# Two helices on an Aquimarina hydrolase: a walk through the edits

Our target is a hydrolase from Aquimarina, and the sequence shown may be just one domain of it.

Target sequence: MKNSKIFIYLFGLAVLYILFQHRNASKKIDLDSQRISKLEKKLEKAKKVADSLDNETLELSYFTLRHDEYASEYIEDLGITVPQIEGLVLDALIENNSVDNDNPLVPVAGMSGPTRIDRVKLINHKWAIADFTDSEYWGQVLYKYDFSKDRTLSFETIASHIYPKH

Starting binder, a two-helix minibinder: SLMELRKEKEKLIRRFERVSDMVEEQIAEYYRLRAELDRLEREGAPEEEIEEVKRKVREVSVDIKYDVMRLEILLDRIKAVHAKIKEAVS

Folding the sequences together gives this model.
């Protein structure tokens, strides 16, 4: 019986602690809801401008890593920015362009001169496409590229083809 | 867990804010390029110079549209995570 008042007192403190923690959590949720509302207003303002712009070129720019939110997030989670990986892939693919020898990353032999890679576009977080030429013939190579957290970049050829000159 | 949900929400908000800042800069650049284009046309500048500025206007316009789409995706994800947090707390 002597400890019953202490037990009630401790229970009362536990209840107050629980209520205080619940109030703090509710305030945090309310503050975050206000932050989200502010972001929504920013989006609506930007969307009005975007809706006023011409749509004709939008389809031509589809399949671009830079424009794909999920693919860009994947890349950034590896610790590299989209402009950085774009530069690394381009540099890696053109590094072995030579006046004397085929680029070894081009899977076909040059017929009228050494093969060299000209342009590279990252389509998404897994695929890059490159143009190559030997001066008279042109082609494309589709690569799977892989960038790891240890900053190692590697390529696998998925497909290639060559355009005969007319 | 609630801790993982809160980390994800903060990550998404930071990404939204970065893309939103990019969009604001791109919109400012769009209006600068439009003013430059109007000036060049009034002054009768060489056609090559006018076409180069037109190309830049089209490029920034495409970037604005795609980055606004990215903001829409990010906001939807932020709202979904926030709703999960509210549910876990209640």
């Amino acid at each position: 019986m002597k400890n019953s008042k202490i037990f009630i007192y401790l229970f009362g403190l536990a209840v107050l602690y629980i209520l205080f923690q619940h109030r703090n959590a509710s305030k945090k949720i309310d503050l975050d809801s206000q932050r989200i509302s502010k972001l929504e207003k920013k989006l609506e303002k930007a969307k009005k401008v975007a809706d006023s712009l011409d749509n004709e070129t939008l389809e031509l720019s589809y399949f671009t890593l830079r424009h794909d939110e999920y693919a860009s997030e994947y890349i950034e989670d590896l610790g590299i920015t989209v402009p950085q990986i774009e530069g690394l892939v381009l540099d890696a693919l053109i590094e072995n362009n030579s006046v004397d020898n085929d680029n070894p990353l081009v899977p076909v032999a040059g017929m009228s001169g050494p093969t060299r890679i000209d342009r590279v576009k990252l389509i998404n977080h897994k695929w890059a496409i490159a143009d190559f030429t030997d001066s008279e013939y042109w082609g494309q190579v589709l690569y799977k590229y892989d960038f790891s957290k240890d900053r190692t970049l590697s390529f696998e050829t998925i497909a290639s083809h060559i355009y005969p000159k007319h | 867990s609630l801790m993982e949900l809160r980390k994800e929400k903060e990550k998404l908000i930071r990404r939204f804010e970065r893309v939103s800042d990019m969009v604001e800069e791109q919109i400012a650049e769009y209006y600068r390029l439009r003013a430059e284009l109007d000036r060049l046309e009034r002054e009768g500048a060489p056609e090559e110079e006018i076409e180069e500025v037109k190309r830049k206007v089209r490029e920034v316009s495409v970037d604005i549209k795609y980055d606004v789409m990215r903001l829409e995706i990010l906001l939807d994800r932020i709202k979904a995570v926030h709703a999960k947090i509210k549910e876990a707390v209640s």

Keep in mind throughout that every structure and every verdict on binding here is computed; nothing has been measured.

## Round 1: F16L, K65H and Y66G

With F16L, K65H and Y66G, the binder may well bind the target more avidly than the starting design does, so all three edits are carried forward. Position 16, on the binder's first helix, rests on target Leu39 before and after. On the second helix, Lys65 hydrogen-bonds to target Asn55 and to the backbone of Leu53 and Asp54. His65 instead bonds to Thr57 and the backbone of Asp54, while lying against Ala50, Leu53, Thr57 and Leu58. Tyr66 gives up broad contact around Leu58 and Tyr62, and Gly66 does little. Histidine probably suits this mixed surface because its ring can both pack and hydrogen-bond, but the three edits arrive together.

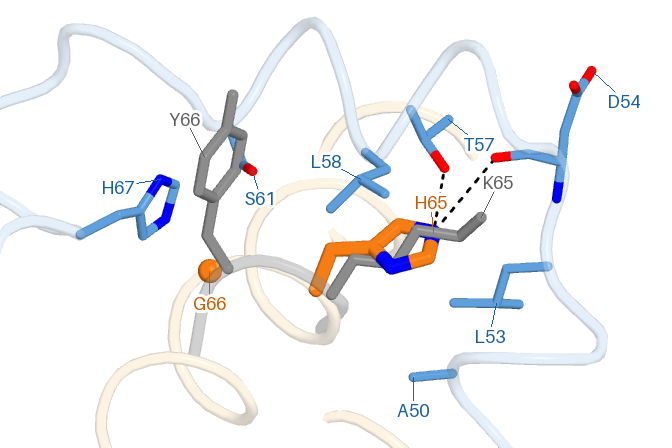
K65H and Y66G beside target residues Ala50, Leu53, Asp54, Thr57, Leu58, Ser61 and His67, with old side chains in gray, new ones in orange and the target in blue. Only one of the repeated predictions is pictured each time, with dashes for its possible hydrogen bonds; the description keeps to bonds found in a majority of the models.

## Round 2: K11N, I27E and R77I

After K11N, I27E and R77I, the binder is predicted to hold on to the target more loosely than the working design does, and the edits are dropped. On the first helix, Lys11 forms salt bridges with target Glu73 and Asp77; Asn11 finds no lasting partner. Ile27 sits against Ala46 and Val49, and Glu27 keeps only Val49. On the second helix, Arg77 pairs with Glu73 and covers Tyr70, whereas Ile77 keeps just the tyrosine. Losing two positive charges opposite target acids is a plausible cause, though no single edit is isolated.

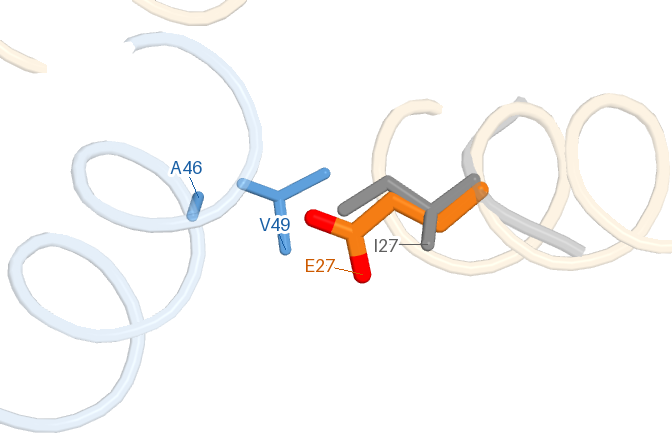
I27E on the binder's first helix, with target residues Ala46 and Val49.

## Round 3: E17D and I64T

Per the model, E17D with I64T probably lowers affinity for the target, so the working design stands. Glu17, on the first helix, makes a salt bridge with target Arg35 and leans on Leu39. Asp17 loses that bridge and only grazes Leu39 and Lys42. Ile64, on the second helix, fills in against Ala50 and Leu53; Thr64 keeps only Leu53. Both new side chains are smaller, and shorter reach may be the common problem. New hydrogen bonds from the binder's Ser20 to Lys42 and Gln26 to Arg66 do not make up the difference.

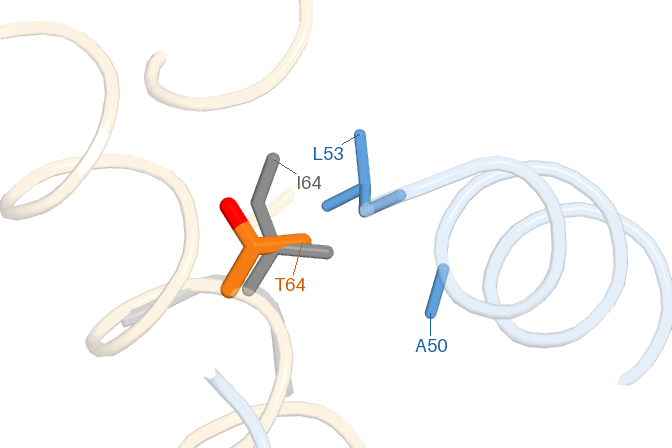
I64T on the second helix, shown with target residues Ala50 and Leu53.

## Round 4: R6N and M69R

In the R6N and M69R variant, the predicted bond with the target is stronger than in the working design, and both edits are kept. Position 6, near the start of the first helix, is marginal either way: Arg6 brushes target Ala25, and Asn6 brushes Lys28. Position 69, on the second helix, changes more. Met69 packs against Leu58 and Tyr62; Arg69 stays on Tyr62 and adds hydrogen bonds to Ser61, both its side chain and its backbone. A polar side chain probably suits that serine better than methionine does. The contacts point to M69R, but they cannot prove it acts alone.

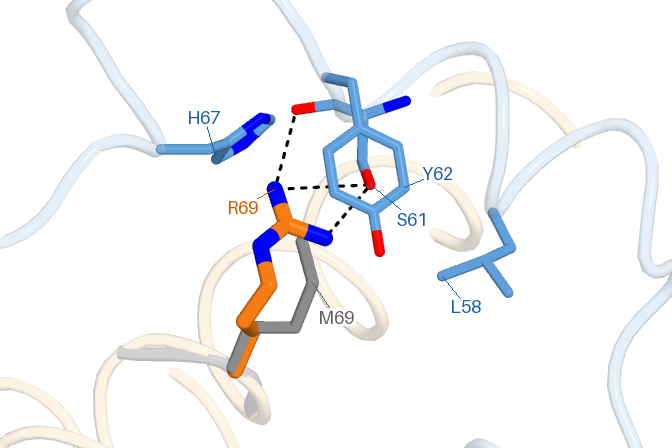
M69R on the second helix, with target residues Leu58, Ser61, Tyr62 and His67.

## Round 5: R18T and V68A

With R18T and V68A, the binder may well bind the target just as before; the working design is unchanged. That is instructive, because contacts do disappear. Arg18, on the first helix, has a salt bridge with target Glu76, and Thr18 has nothing steady. Val68, on the second helix, packs against Ala46, Lys47 and Ala50, while the smaller Ala68 only skims this patch. Meanwhile the binder's His65 picks up a hydrogen bond to the backbone of Leu58, which may offset some of the loss.

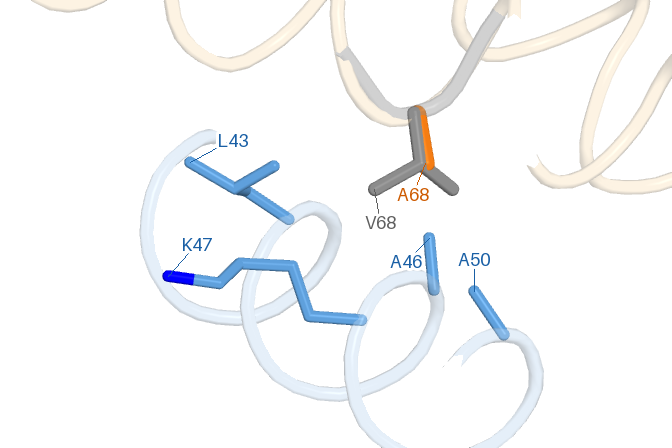
V68A on the second helix, facing target residues Leu43, Ala46, Lys47 and Ala50.

## Round 6: E24D, Q26N and L71E

After E24D, Q26N and L71E, the binder is predicted to hold on about as tightly as the working design does, so nothing is carried forward. On the first helix, Asp24 preserves the salt bridge that Glu24 makes with target Lys42. Gln26 has only a glancing touch on Arg66, and Asn26 lets it go. The surprise is on the second helix: Leu71 lies against Leu43, and so does Glu71. Glutamate's carbon chain may cover the leucine well enough to make the added charge tolerable.

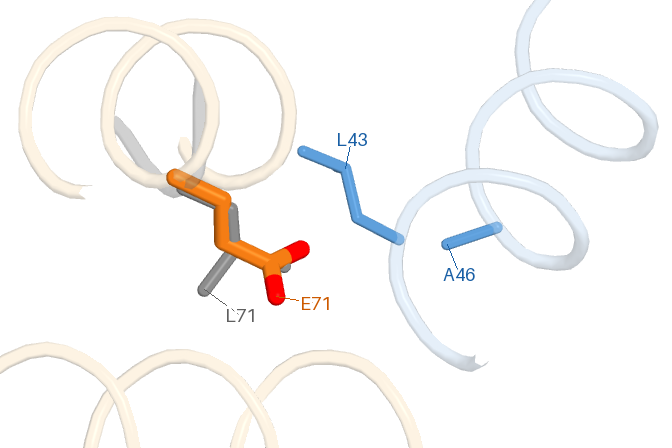
L71E on the second helix, beside target residues Leu43 and Ala46.

## Round 7: L12F, I27A and K79Q

Per the model, L12F, I27A and K79Q together probably do not alter affinity for the target, and the working design stays put. Position 12, on the first helix, is peripheral, with leucine and phenylalanine alike just reaching Glu73. Ala27 keeps Ile27's contact with Val49 but loses Ala46. On the second helix, Lys79 forms a salt bridge with Glu40, and Gln79 replaces it with a hydrogen bond, perhaps a fair exchange here. The modelled salt bridges from the binder's Glu17 to Arg35 and Glu24 to Lys42 also vanish, with no visible penalty.

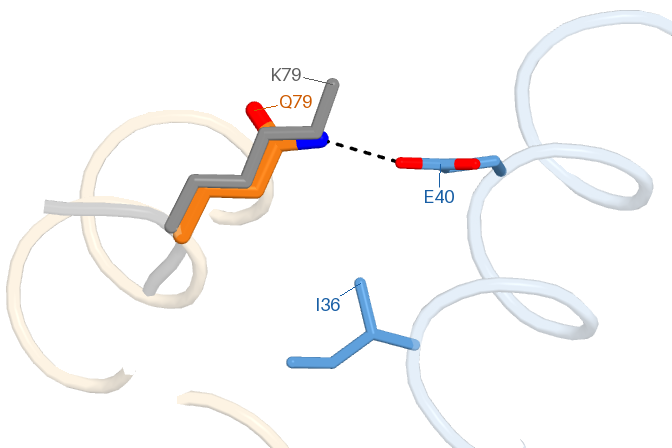
K79Q on the second helix, with target residues Ile36 and Glu40.

## Round 8: E17Q, R18E and H65M

In the E17Q, R18E and H65M variant, the predicted bond with the target is weaker than in the working design, and the edits are set aside. On the first helix, Gln17 loses Glu17's salt bridge with target Arg35 and most of its hold on Leu39. Glu18 now puts a negative charge near Glu76, where Arg18 had a salt bridge. On the second helix, Met65 still packs against Ala50, Leu53, Thr57 and Leu58, but the hydrogen bonds to Thr57 and the backbone of Asp54 are gone. Methionine's nonpolar side chain probably cannot replace them, though its share of the loss is unknown.

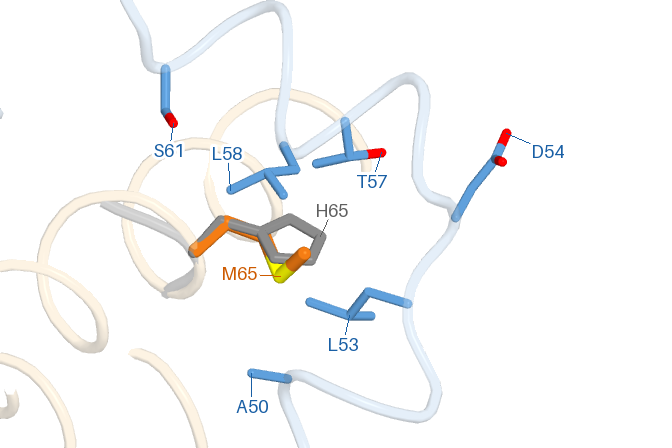
H65M on the second helix, surrounded by target residues Ala50, Leu53, Asp54, Thr57, Leu58 and Ser61.

## Round 9: E24F and H82Y

With E24F and H82Y, the binder may well bind the target just as before, and the working design does not change. On the first helix, Glu24's salt bridge with target Lys42 gives way to Phe24 packing on Lys42, Lys45 and Ala46. Far along the second helix, His82 hydrogen-bonds to Ser33 and sits among Ile29, Asp32 and Ile36. Tyr82 keeps those neighbors and bonds to the backbone of Ile29 instead. Both side chains offer an aromatic ring with polar character, which may be why the swap is tolerated.

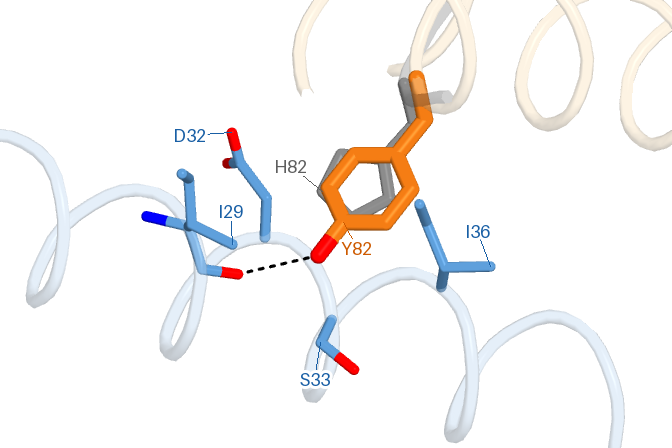
H82Y on the second helix, with target residues Ile29, Asp32, Ser33 and Ile36.

## Round 10: H65K, G66M and R69M

After H65K, G66M and R69M, the binder is predicted to hold on to the target much more loosely than the working design does, so all three are rejected. These positions share one stretch of the second helix. Lys65 regains hydrogen bonds to target Asn55 and the backbone of Leu53 and Asp54, but loses Ala50 and Thr57. Met66 gains packing on Leu58, Tyr62 and His67, where Gly66 has almost none. Met69 gives up Arg69's hydrogen bonds to Ser61, which its nonpolar side chain probably cannot replace. Extra contact at 66 does not rescue the trio.

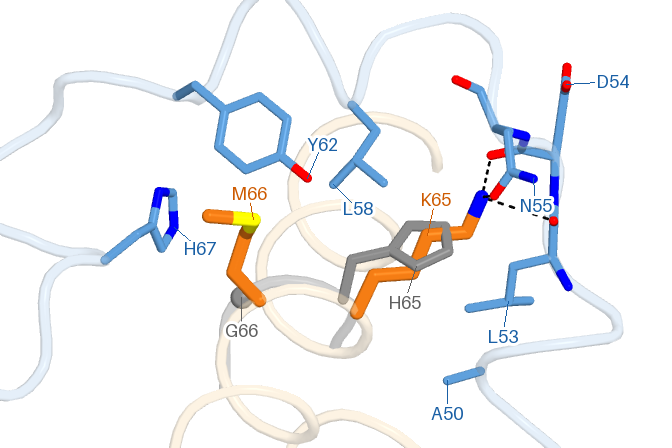
H65K and G66M on the second helix, with target residues Ala50, Leu53, Asp54, Asn55, Leu58, Tyr62 and His67.

## Round 11: L12F and E72Q

Per the model, L12F with E72Q probably does not alter affinity for the target, and the working design carries on. Phe12 again only touches Glu73, much as Leu12 does. On the second helix, Glu72 packs on Leu43 and Lys47 and forms a salt bridge with that lysine. Gln72 stays on Leu43 and trades the bridge for a hydrogen bond to Lys47. Keeping a polar partner for the lysine may be enough.

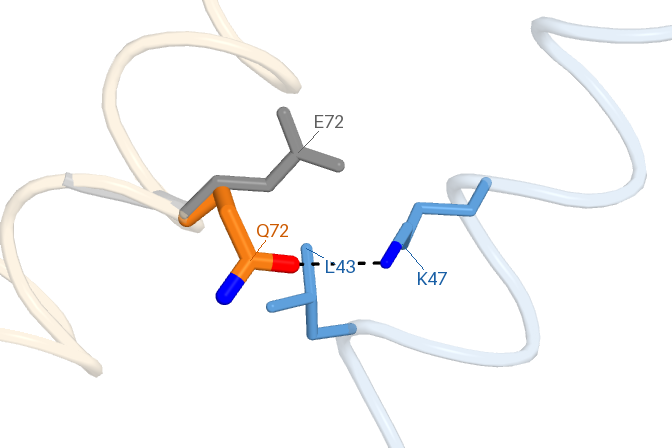
E72Q on the second helix, with target residues Leu43 and Lys47.

## Round 12: E10F and E72A

In the E10F and E72A variant, the predicted bond with the target is as strong as in the working design, which remains in place. On the first helix, Glu10 has a salt bridge with target Arg35 but also sits near the like-charged Asp32. Phe10 contacts neither; attraction and repulsion may have roughly cancelled. On the second helix, Ala72 loses the salt bridge with Lys47 and only skims that lysine and Leu43. With the glutamine result, this suggests that position 72 is forgiving.

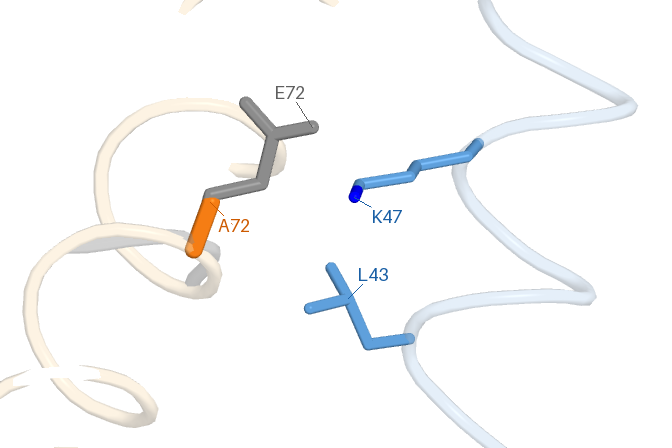
E72A on the second helix, beside target residues Leu43 and Lys47.

## Round 13: E17P and I85A

With E17P and I85A, the binder may well bind the target less avidly, so neither edit is kept. Pro17 loses both the salt bridge with target Arg35 and the contact with Leu39. Near the end of the second helix, Ile85 packs on Ile29, which the smaller Ala85 scarcely reaches. Proline is a poor fit inside a helix, so some disturbance of the first helix is a reasonable suspicion. Salt bridges from the binder's Glu24 to Lys42 and Asp67 to Arg66 are lost as well.

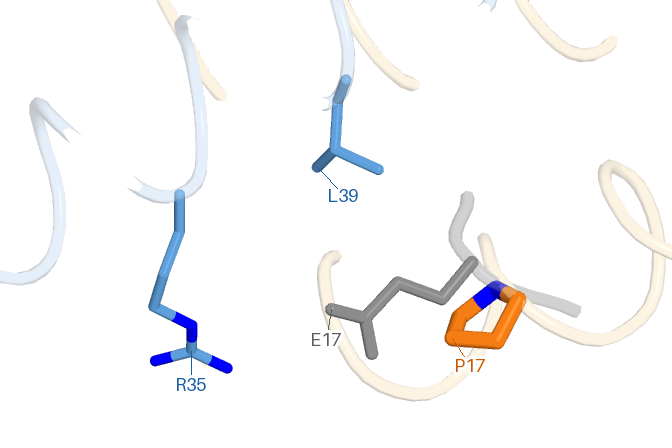
E17P on the first helix, with target residues Arg35 and Leu39.

## Round 14: V62H and R70Q

After V62H and R70Q, the binder is predicted to hold on to the target far more loosely than the working design does, and both edits are discarded. On the second helix, Val62 nestles against Thr57, Leu60 and Ser61; His62 keeps none of them. Arg70 packs on His67 and Glu69 and forms a salt bridge with Glu69, whereas Gln70 retains only His67. Neutral glutamine cannot replace that charge pairing, a likely part of the cost. The binder's Arg15 also loses its bridge to Glu69, and Asp63 its hydrogen bond to His67.

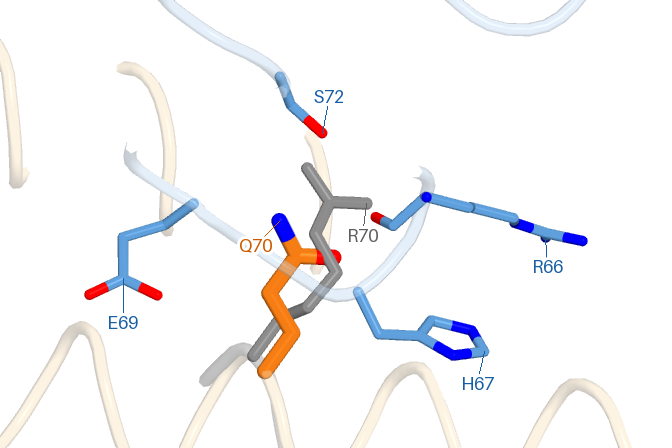
R70Q on the second helix, with target residues Arg66, His67, Glu69 and Ser72.

## Round 15: V62Q, V68R and V89L

Per the model, V62Q, V68R and V89L together probably lower affinity for the target, and the working design holds its place. All three lie on the second helix. Gln62 keeps Leu60 but loses Thr57 and Ser61. Arg68 still packs on Leu43, Ala46 and Lys47, though not on Ala50. Leu89 matches Val89's contacts with Ala25 and Ile29. Bringing arginine's positive charge up to Lys47 may be unfavorable, and the binder's Glu72 loses its salt bridge with that same lysine.

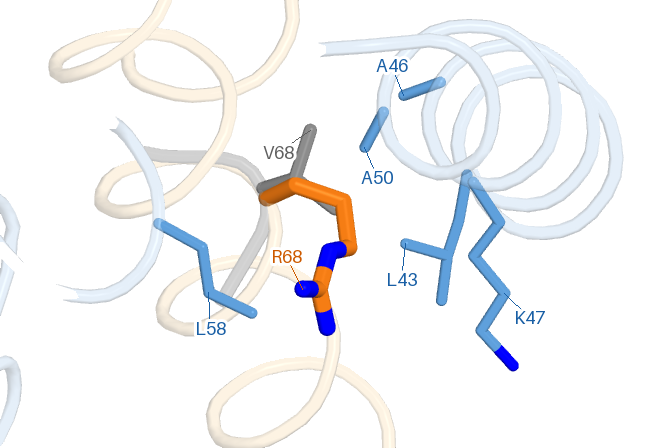
V68R on the second helix, with target residues Leu43, Ala46, Lys47, Ala50 and Leu58.

## Round 16: R69H, L75M and R77F

In the R69H, L75M and R77F variant, the predicted bond with the target is far weaker than in the working design, so the edits go no further. On the second helix, His69 loses Arg69's hydrogen bonds to Ser61 and its contact with Tyr62. Met75 keeps Leu75's packing on Glu40 and Leu43 and adds Leu39. Phe77 loses both Tyr70 and the salt bridge that Arg77 makes with Glu73. The two missing arginines look the likelier source of trouble, since an uncharged phenylalanine cannot pair with an acid.

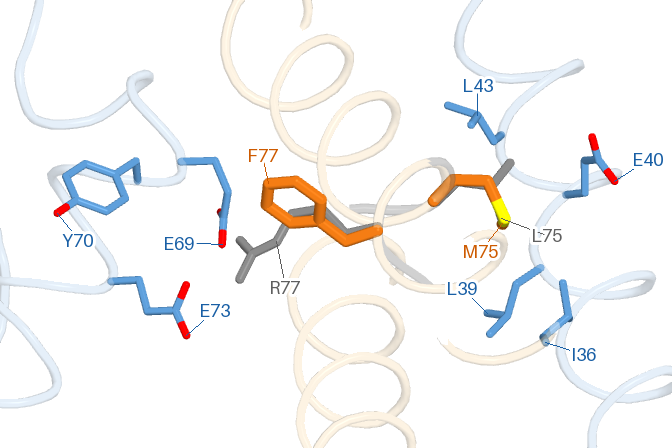
L75M and R77F on the second helix, with target residues Ile36, Leu39, Glu40, Leu43, Glu69, Tyr70 and Glu73.

## Round 17: H65K and L74I

With H65K and L74I, the binder may well bind the target much less avidly, and the working design is retained. On the second helix, Ile74 packs on Glu69 just as Leu74 does. Lys65 still lies against Ala50, Leu53, Thr57 and Leu58, and hydrogen-bonds to Asn55 and the backbone of Ala50 and Leu53. What it lacks are His65's bonds to Thr57 and the backbone of Asp54. The contacts alone do not explain so large a drop.

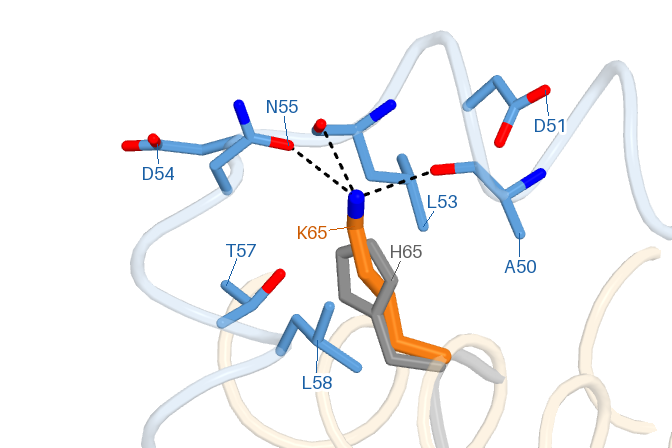
H65K on the second helix, with target residues Ala50, Asp51, Leu53, Asp54, Asn55, Thr57 and Leu58.

## The design that stands

The best design is the one reached in Round 4, carrying R6N, F16L, K65H, Y66G and M69R. It is predicted to bind far more strongly than the starting design.

Final binder: SLMELNKEKEKLIRRLERVSDMVEEQIAEYYRLRAELDRLEREGAPEEEIEEVKRKVREVSVDIHGDVRRLEILLDRIKAVHAKIKEAVS

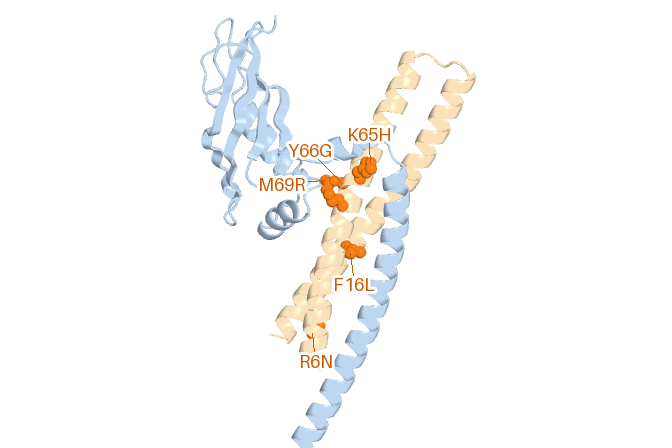
The whole final complex, with the target in pale blue, the binder in pale orange and the side chains that differ from the start as orange spheres.

## What this target wants from a binder

The predictions favor a second helix that carries much of the interface. At 65 they favor histidine, which packs and hydrogen-bonds around Thr57 and Asp54; every set of edits replacing it does worse. At 69 they favor arginine beside Ser61 and Tyr62. A small nonpolar residue such as valine seems right at 62, and isoleucine at 64 against Ala50 and Leu53.

The target's acids call for positive charge: arginine at 70 for Glu69 and at 77 for Glu73, and probably lysine at 11. On the first helix, glutamate at 17 is the safer choice, since aspartate, glutamine and proline all appear in weaker variants. Its salt bridge with Arg35 is not clearly essential, though, because it also vanishes in Round 7 without a loss.

Other places are forgiving in the combinations tried: 10, 12, 24, 71, 72, 79 and 82. Alanine passes at 68, while arginine there comes with a loss; alanine also passes at 27, where glutamate does not fare well.

So avoid stripping arginines from the target's acids, or trading histidine 65 for lysine or methionine. And don't simply add bulk, since glycine at 66 belongs to the best design. Most of these edits came in groups, so treat each lesson as a lead to test alone.